A binder for this site on a polyketide cyclase/dehydrase from Halobacteria faces a mixed chemical problem. The surface is largely helical, with acidic side chains, arginines and hydrophobic groups close together. Covering the hydrophobic groups is generally favorable, but any charge that loses its surrounding water needs a partner in return.

The binder is a 116-residue nanobody whose three variable loops are called CDR1, CDR2 and CDR3. All structures and effects on binding are computed, not measured. Each trial makes a change to the parent, the best design so far. Numbering runs sequentially along each chain and follows no antibody scheme.

Target sequence: MATTTIEETHVSKVFVAADYRTVWEYITDPMNVPECYPNWTTSVAPEKRHYRGVGTRGDEFTMTPHLDEESGVVDFEIDAGSPVERPRSRLFAIDEHHCLLIHLAVRWEGVDDHGWQEHKRETDEDLGRMKRLVEIDS

Starting binder: QLQLVESGGGLVQAGGSMRLSCAASGTIPGYIMGWHRQAPGKQRELVAKIRRDKPKYDDSVKGRFTISRDNTKNTVYLQMNSLKVEDTAVYYCAAIDLFGDLTEYWGQGTQVTVSS

Structure prediction before any mutation:
């Protein structure tokens, strides 16, 4: 049984020049996902208890937000018929006009080294894009 | 390359109304569309923008100006009511490619002059 190591995780982080409420409202709205993650999400639509998404390859998935504003928890549960994925993000106020947004990626079973390296790079790019979008929109 | 062309500017009396139009050379639903203005001797400032169906306005124009879009005509509008002399400026249409590399596109501008 392989032991879990730091190399099987990746933390992306960005400093966002906007107040906490502004960043929170943007990053917790699943309808913003296609503009934040254009490389893997084409569309998101609301349903009664979750959101339905379509990926860039035409695959369908459901997205369920798990949010706690006081603690800055932003976890979107992704169910695409495989083991359910739970990307984990945290938002921290640094001061009245700045936030730190972090995202934890954990390597999943079956991904090869190339795919894992690509995922880490894409996650960094996605957070950088989200920073820019929030700053443009604020 | 997206091209933007403003129209509808001109001279108007204070208290009057004017509607600006911005025709885009391509489809616009995937863009943040906006209006900026630059008064003589001042920096260009945001007036209004619209992301999908969510408009935002500078405080100085809230309640007086309305941004809207007609995606079938690839056109964005700025309805300006209750115009004031301080609204005098060159008004620029802007677009940001929301799903691409966030490239900004700008029009040439249209003059709005509000006389007392």
């Amino acid at each position: 049984m392989a032991t879990t190591t730091i190399e099987e995780t990746h933390v992306s982080k960005v400093f966002v020049a906007a107040d906490y409420r502004t960043v929170w409202e943007y990053i917790t709205d699943p309808m913003n996902v296609p503009e934040c993650y254009p490389n893997w999400t084409t569309s998101v639509a609301p349903e009664k208890r979750h959101y339905r998404g379509v990926g860039t390859r035409g695959d369908e998935f459901t997205m369920t937000p798990h949010l706690d504003e006081e603690s800055g928890v932003v976890d979107f549960e992704i169910d695409a018929g495989s083991p359910v994925e739970r990307p984990r993000s945290r938002l921290f106020a640094i001061d009245e006009h700045h936030c730190l947004l972090i995202h934890l990626a954990v390597r999943w079973e079956g991904v090869d080294d190339h795919g894992w390296q690509e995922h880490k790079r894409e996650t960094d790019e996605d957070l950088g894009r989200m920073k820019r979008l929030v700053e443009i929109d604020s | 390359q997206l091209q933007l062309v403003e129209s509808g500017g001109g001279l108007v009396q204070a208290g009057g109304s004017m509607r600006l139009s911005c025709a885009a050379s391509g489809t616009i639903p995937g863009y943040i569309m906006g209006w900026h203005r630059q008064a003589p001797g001042k920096q260009r400032e945001l007036v209004a923008k619209i992301r999908r169906d969510k408009p935002k306005y500078d405080d100085s124009v809230k309640g007086r100006f309305t941004i809207s879009r007609d995606n079938t005509k690839n056109t964005v509008y700025l309805q300006m009511n209750s115009l004031k002399v301080e609204d005098t400026a060159v008004y620029y249409c802007a677009a940001i490619d929301l799903f691409g590399d966030l490239t900004e596109y700008w029009g040439q501008g249209t003059q709005v002059t509000v006389s007392s």

Problem: Does Ile32Met, in CDR1, reduce binding to the target?

Solution: No, it greatly increases predicted binding. Isoleucine only grazes target Ile136, whereas methionine rests against both Ile136 and Asp137. Binder Leu102 also gains contact with target Ile136. The longer, unbranched side chain probably reaches a surface that isoleucine cannot cover. Met32 is carried forward.

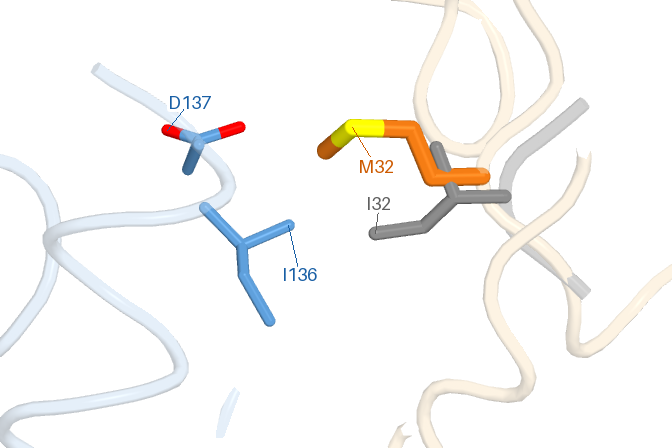
Ile32Met beside target Ile136 and Asp137, with the old side chain gray, the new one orange and target residues blue, as in all close-ups. Only one of the repeated predictions is pictured each time, with dashes for its possible hydrogen bonds; the text follows the consensus of the predictions, so the two can differ.

Problem: Does Lys56Tyr, in CDR2, make this binder stickier to the target?

Solution: No, it is predicted to be far less sticky. Lysine forms a salt bridge with target Asp137 and a hydrogen bond to its backbone. The variant cannot be placed reliably on the target, plausibly because tyrosine has no positive charge to offer that acid. The parent stands.

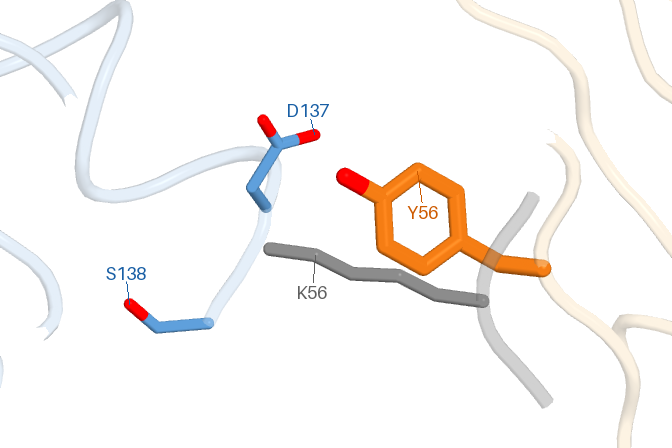
Lys56Tyr with target Asp137 and Ser138.

Problem: Is Lys49Tyr, in CDR2, a gain-of-affinity substitution?

Solution: No, it sharply reduces predicted affinity. The parent's lysine donates hydrogen bonds to the backbone of target Ile136, Asp137 and Ser138, where a helix ends. Tyrosine yields no trustworthy complex, and its rigid ring and single hydroxyl seem poor substitutes for a flexible chain with an ammonium tip. Lysine stays.

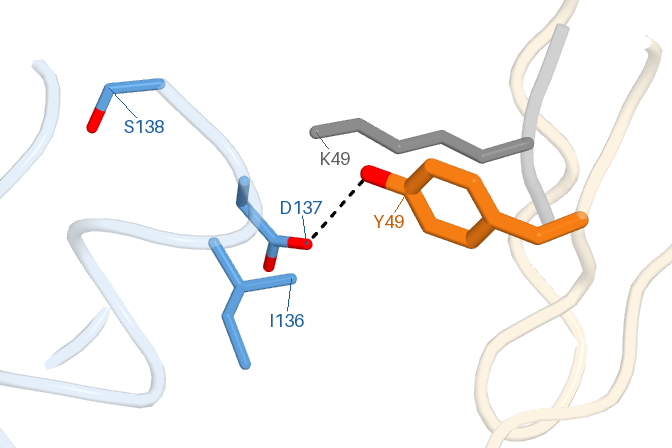
Lys49Tyr with target Ile136, Asp137 and Ser138.

Problem: What happens to binding with Ile96Tyr, in CDR3?

Solution: It is expected to fall steeply. Isoleucine lies against target Ile136, but tyrosine finds no lasting contact, and the binder shifts. CDR2 picks up other contacts, while binder Met32 loses its packing and binder Lys49 its hydrogen bond to target Ile136. The ring may be too bulky for the original fit, and the change is dropped.

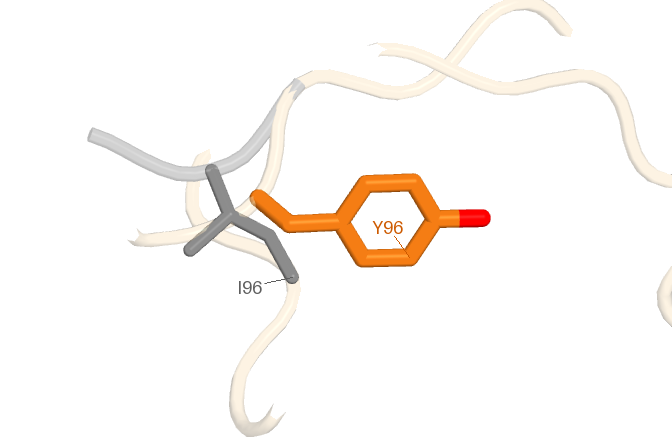
Ile96Tyr, with the old binder laid onto the new pose and no target residue near enough to draw.

Problem: Does the Lys49His variant lose affinity for the target?

Solution: Yes, much predicted affinity is lost. Histidine hydrogen-bonds to target Asp137 but does not reproduce lysine's backbone network. Other contacts disappear too, including the salt bridge from binder Lys56 to target Asp137. Together with the tyrosine result, this suggests that the position needs lysine's reach and charge. The parent is retained.

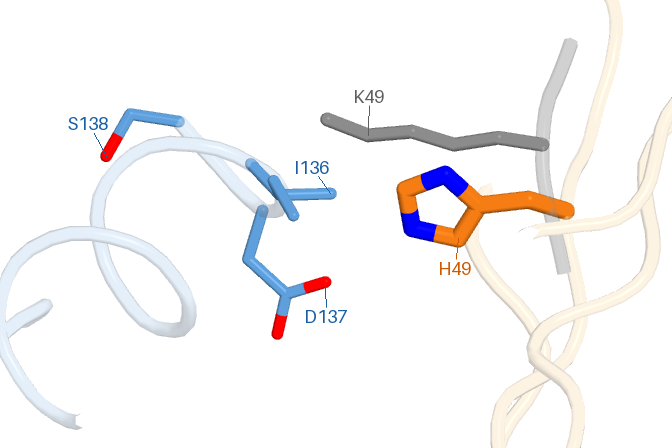
Lys49His with target Ile136, Asp137 and Ser138.

Problem: Is Arg52Lys, in CDR2, an upgrade over the parent for binding?

Solution: No, it is a large predicted downgrade. Arginine hydrogen-bonds to target Asn32 and pairs with target Glu35, while the lysine variant has no dependable binding geometry. Since both are positive, the broad guanidinium group, which can serve several partners at once, probably matters beyond its charge. Arginine stays.

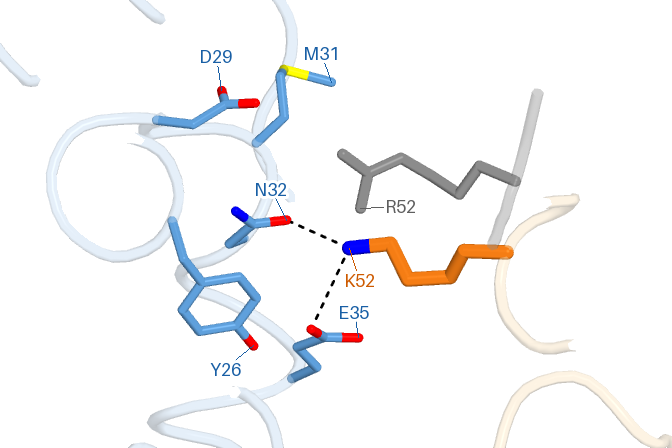
Arg52Lys with target Tyr26, Asp29, Met31, Asn32 and Glu35.

Problem: Does Phe99Arg, in CDR3, reduce binding to the target?

Solution: No, it increases computed binding. Phenylalanine leans on target Pro34 and Glu35. Arginine keeps the proline contact and adds a hydrogen bond to the backbone of target Thr42. Meanwhile, binder Arg52 replaces binder Lys54 as the salt-bridge partner of target Asp29, and binder Leu98 meets target Leu133. A long side chain with a polar tip apparently suits this spot. Arg99 joins Met32 in the parent.

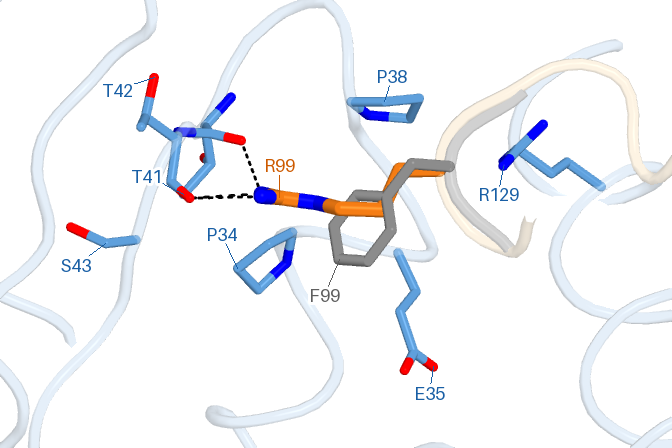
Phe99Arg among target residues including Pro34, Glu35, Pro38 and Thr42.

Problem: Does Gly100Ser, in CDR3, make this binder stickier to the target?

Solution: No, it is modelled as less sticky. The backbone hydrogen bond to target Arg129 survives, but binder Arg52 loses its salt bridge to target Glu35, and binder Arg99 leaves target Pro34. Glycine may permit a loop shape that even a small side chain disturbs. The change is discarded.

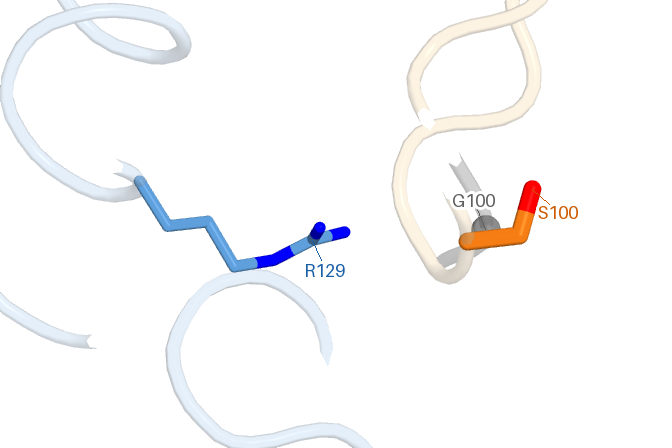
Gly100Ser with target Arg129.

Problem: Is Leu102Trp, in CDR3, a gain-of-affinity substitution?

Solution: No, predicted affinity drops heavily. Leucine nestles against target Arg132 and Ile136, whereas tryptophan leaves the binder's placement uncertain. The indole is hydrophobic too, but is perhaps too large to fit against this helix. Leucine remains.

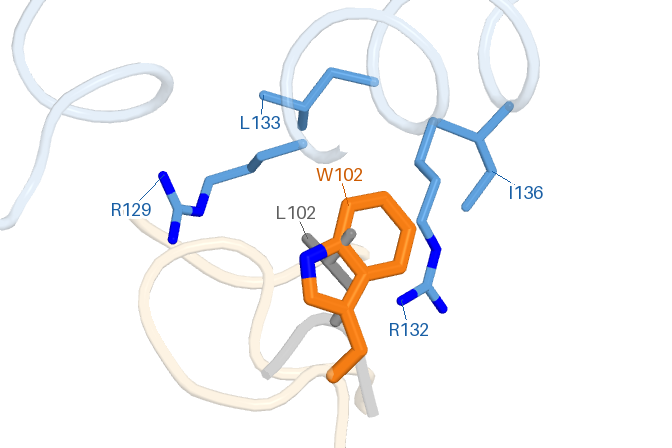
Leu102Trp with target Arg129, Arg132, Leu133 and Ile136.

Problem: What happens to binding with Leu98Arg, in CDR3?

Solution: It is predicted to go down. Arginine preserves leucine's packing against target Glu35 and Leu133 and its backbone hydrogen bond to target Arg129. It adds a salt bridge to that glutamate and a hydrogen bond to the Leu133 backbone. However, binder Arg52 loses its own bridge to target Glu35, and binder Met32 and Lys49 also give up contacts. The arginines may compete for the same acid. The parent stands.

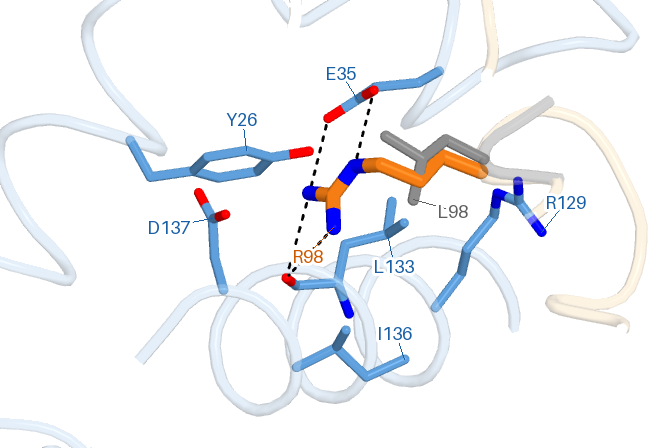
Leu98Arg among target residues including Glu35, Arg129 and Leu133.

Problem: Does the Pro29Glu variant, changed in CDR1, lose affinity for the target?

Solution: No, predicted affinity is about the same. Neither proline nor glutamate touches the target consistently, which probably explains why the new charge matters so little. The change is not carried forward.

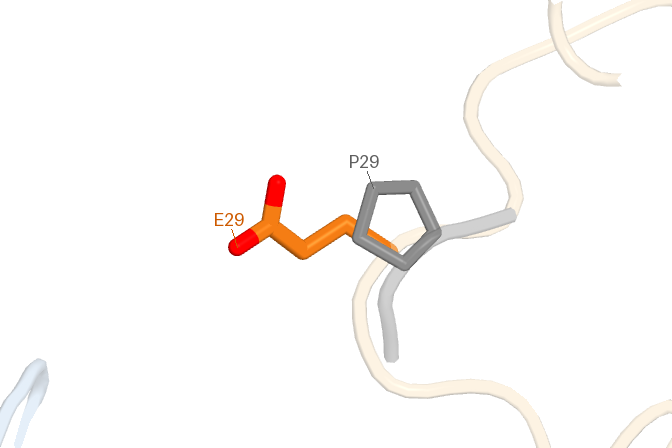
Pro29Glu, with no target residue close enough to draw.

Problem: Is Leu98Trp an upgrade over the parent for binding?

Solution: No, it is a computed downgrade. Tryptophan keeps leucine's contacts, hydrogen-bonds to target Glu35 and spreads onto target Ile136 and Asp137. Yet binder Met32 loses target Ile136, and binder Arg52 loses its bridge to target Asp29. As with arginine here, a larger side chain seems to gain contacts at its neighbors' expense. Leucine is kept.

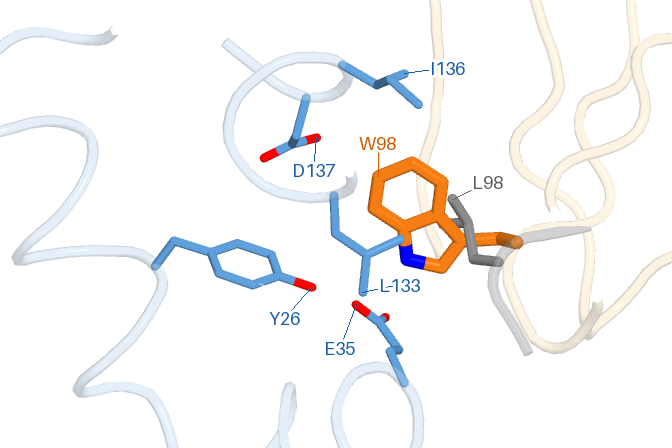
Leu98Trp with target Tyr26, Glu35, Leu133, Ile136 and Asp137.

Problem: Does Gly100Lys reduce binding to the target?

Solution: Yes, it reduces predicted binding. The backbone still hydrogen-bonds to target Arg129, but the side chain finds no partner, and the bridge between binder Arg52 and target Glu35 breaks. Neutral serine loses that bridge too, so charge alone is an unlikely cause. Glycine stays.

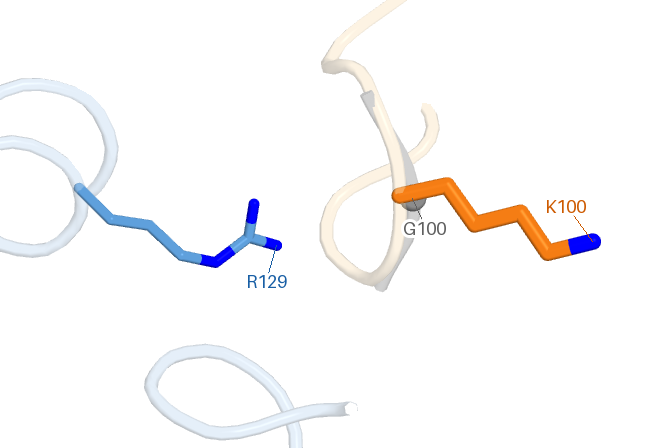
Gly100Lys with target Arg129.

Problem: Does Ile96Pro make this binder stickier to the target?

Solution: No, it is expected to be much less sticky. Isoleucine contacts target Ile136, while the proline variant settles into no credible arrangement. Proline restricts the backbone and may distort the base of CDR3. Like tyrosine, it presumably cannot copy isoleucine's fit. The parent is unchanged.

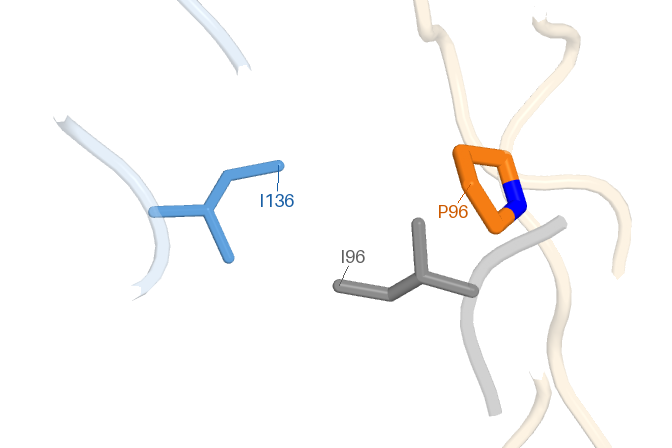
Ile96Pro with target Ile136.

Problem: Is Lys49Tyr a gain-of-affinity substitution in the parent that carries Arg99?

Solution: No, it again cuts predicted affinity severely. Lysine still bonds to the backbone of target Ile136, Asp137 and Ser138 in this parent, and tyrosine gives no reliable complex. The improvement in CDR3 apparently cannot compensate for removing that anchor. Lysine is retained.

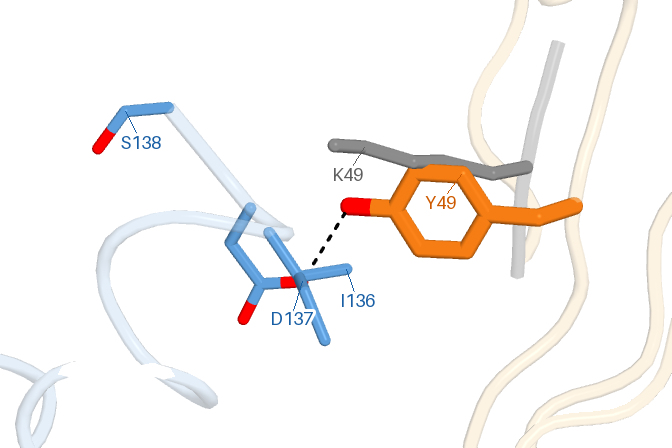
Lys49Tyr with target Ile136, Asp137 and Ser138.

Problem: What happens to binding in the Gly100Arg variant?

Solution: Modelled binding goes down. Arginine makes only the backbone hydrogen bond to target Arg129 that glycine already provides, and binder Arg52 loses its bridge to target Glu35. Serine and lysine share this loss, which hints at an effect on loop shape, though the contacts do not show how it reaches CDR2. Glycine remains.

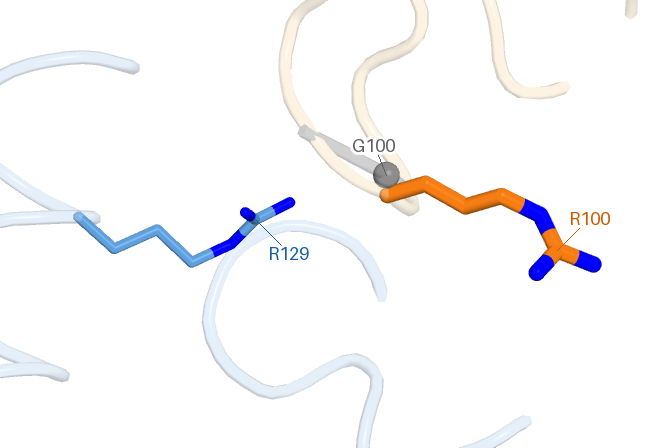
Gly100Arg with target Arg129.

The best design overall is Ile32Met + Phe99Arg. It is predicted to bind far better than the starting nanobody, and its interface is modelled with confidence.

Final binder: QLQLVESGGGLVQAGGSMRLSCAASGTIPGYMMGWHRQAPGKQRELVAKIRRDKPKYDDSVKGRFTISRDNTKNTVYLQMNSLKVEDTAVYYCAAIDLRGDLTEYWGQGTQVTVSS

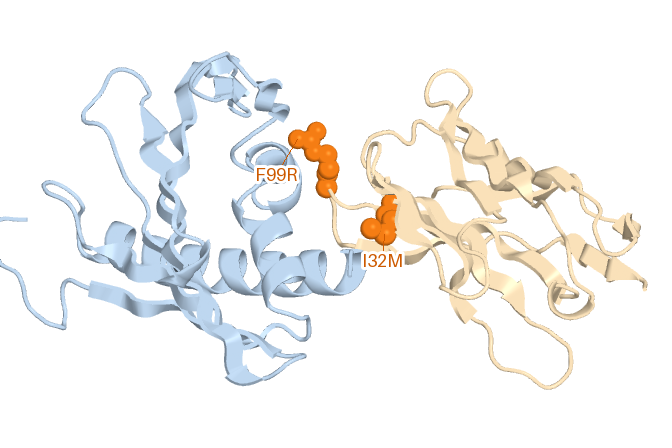
The final complex, with the target pale blue, the binder pale orange and the side chains changed by Ile32Met + Phe99Arg as orange spheres.

The predictions favor a binder with a positive, precisely shaped CDR2. Binder Lys49 and Lys56 hold the backbone around target Asp137, and Lys56 also pairs with its charge. Binder Arg52 links target Asp29, Asn32 and Glu35. Binder Arg51 bridges target Glu35 and Asp137, although no trial tests it.

Around target Leu133 and Ile136, the predictions favor moderately sized hydrophobic side chains, supplied by binder Met32, Ile96, Leu98 and Leu102. They also prefer arginine at binder position 99, where it reaches the backbone of target Thr42, and glycine at binder position 100, facing target Arg129. Binder position 29 tolerates glutamate without benefit.

The changes to avoid, by these predictions, are large aromatic rings at binder positions 96, 98 and 102, proline at 96, arginine at 98 and an added side chain at 100. Replacing binder Lys49, Arg52 or Lys56 is costly in every case tried, even when the charge is conserved. Extra contacts at a changed residue should always be weighed against those lost elsewhere in the interface.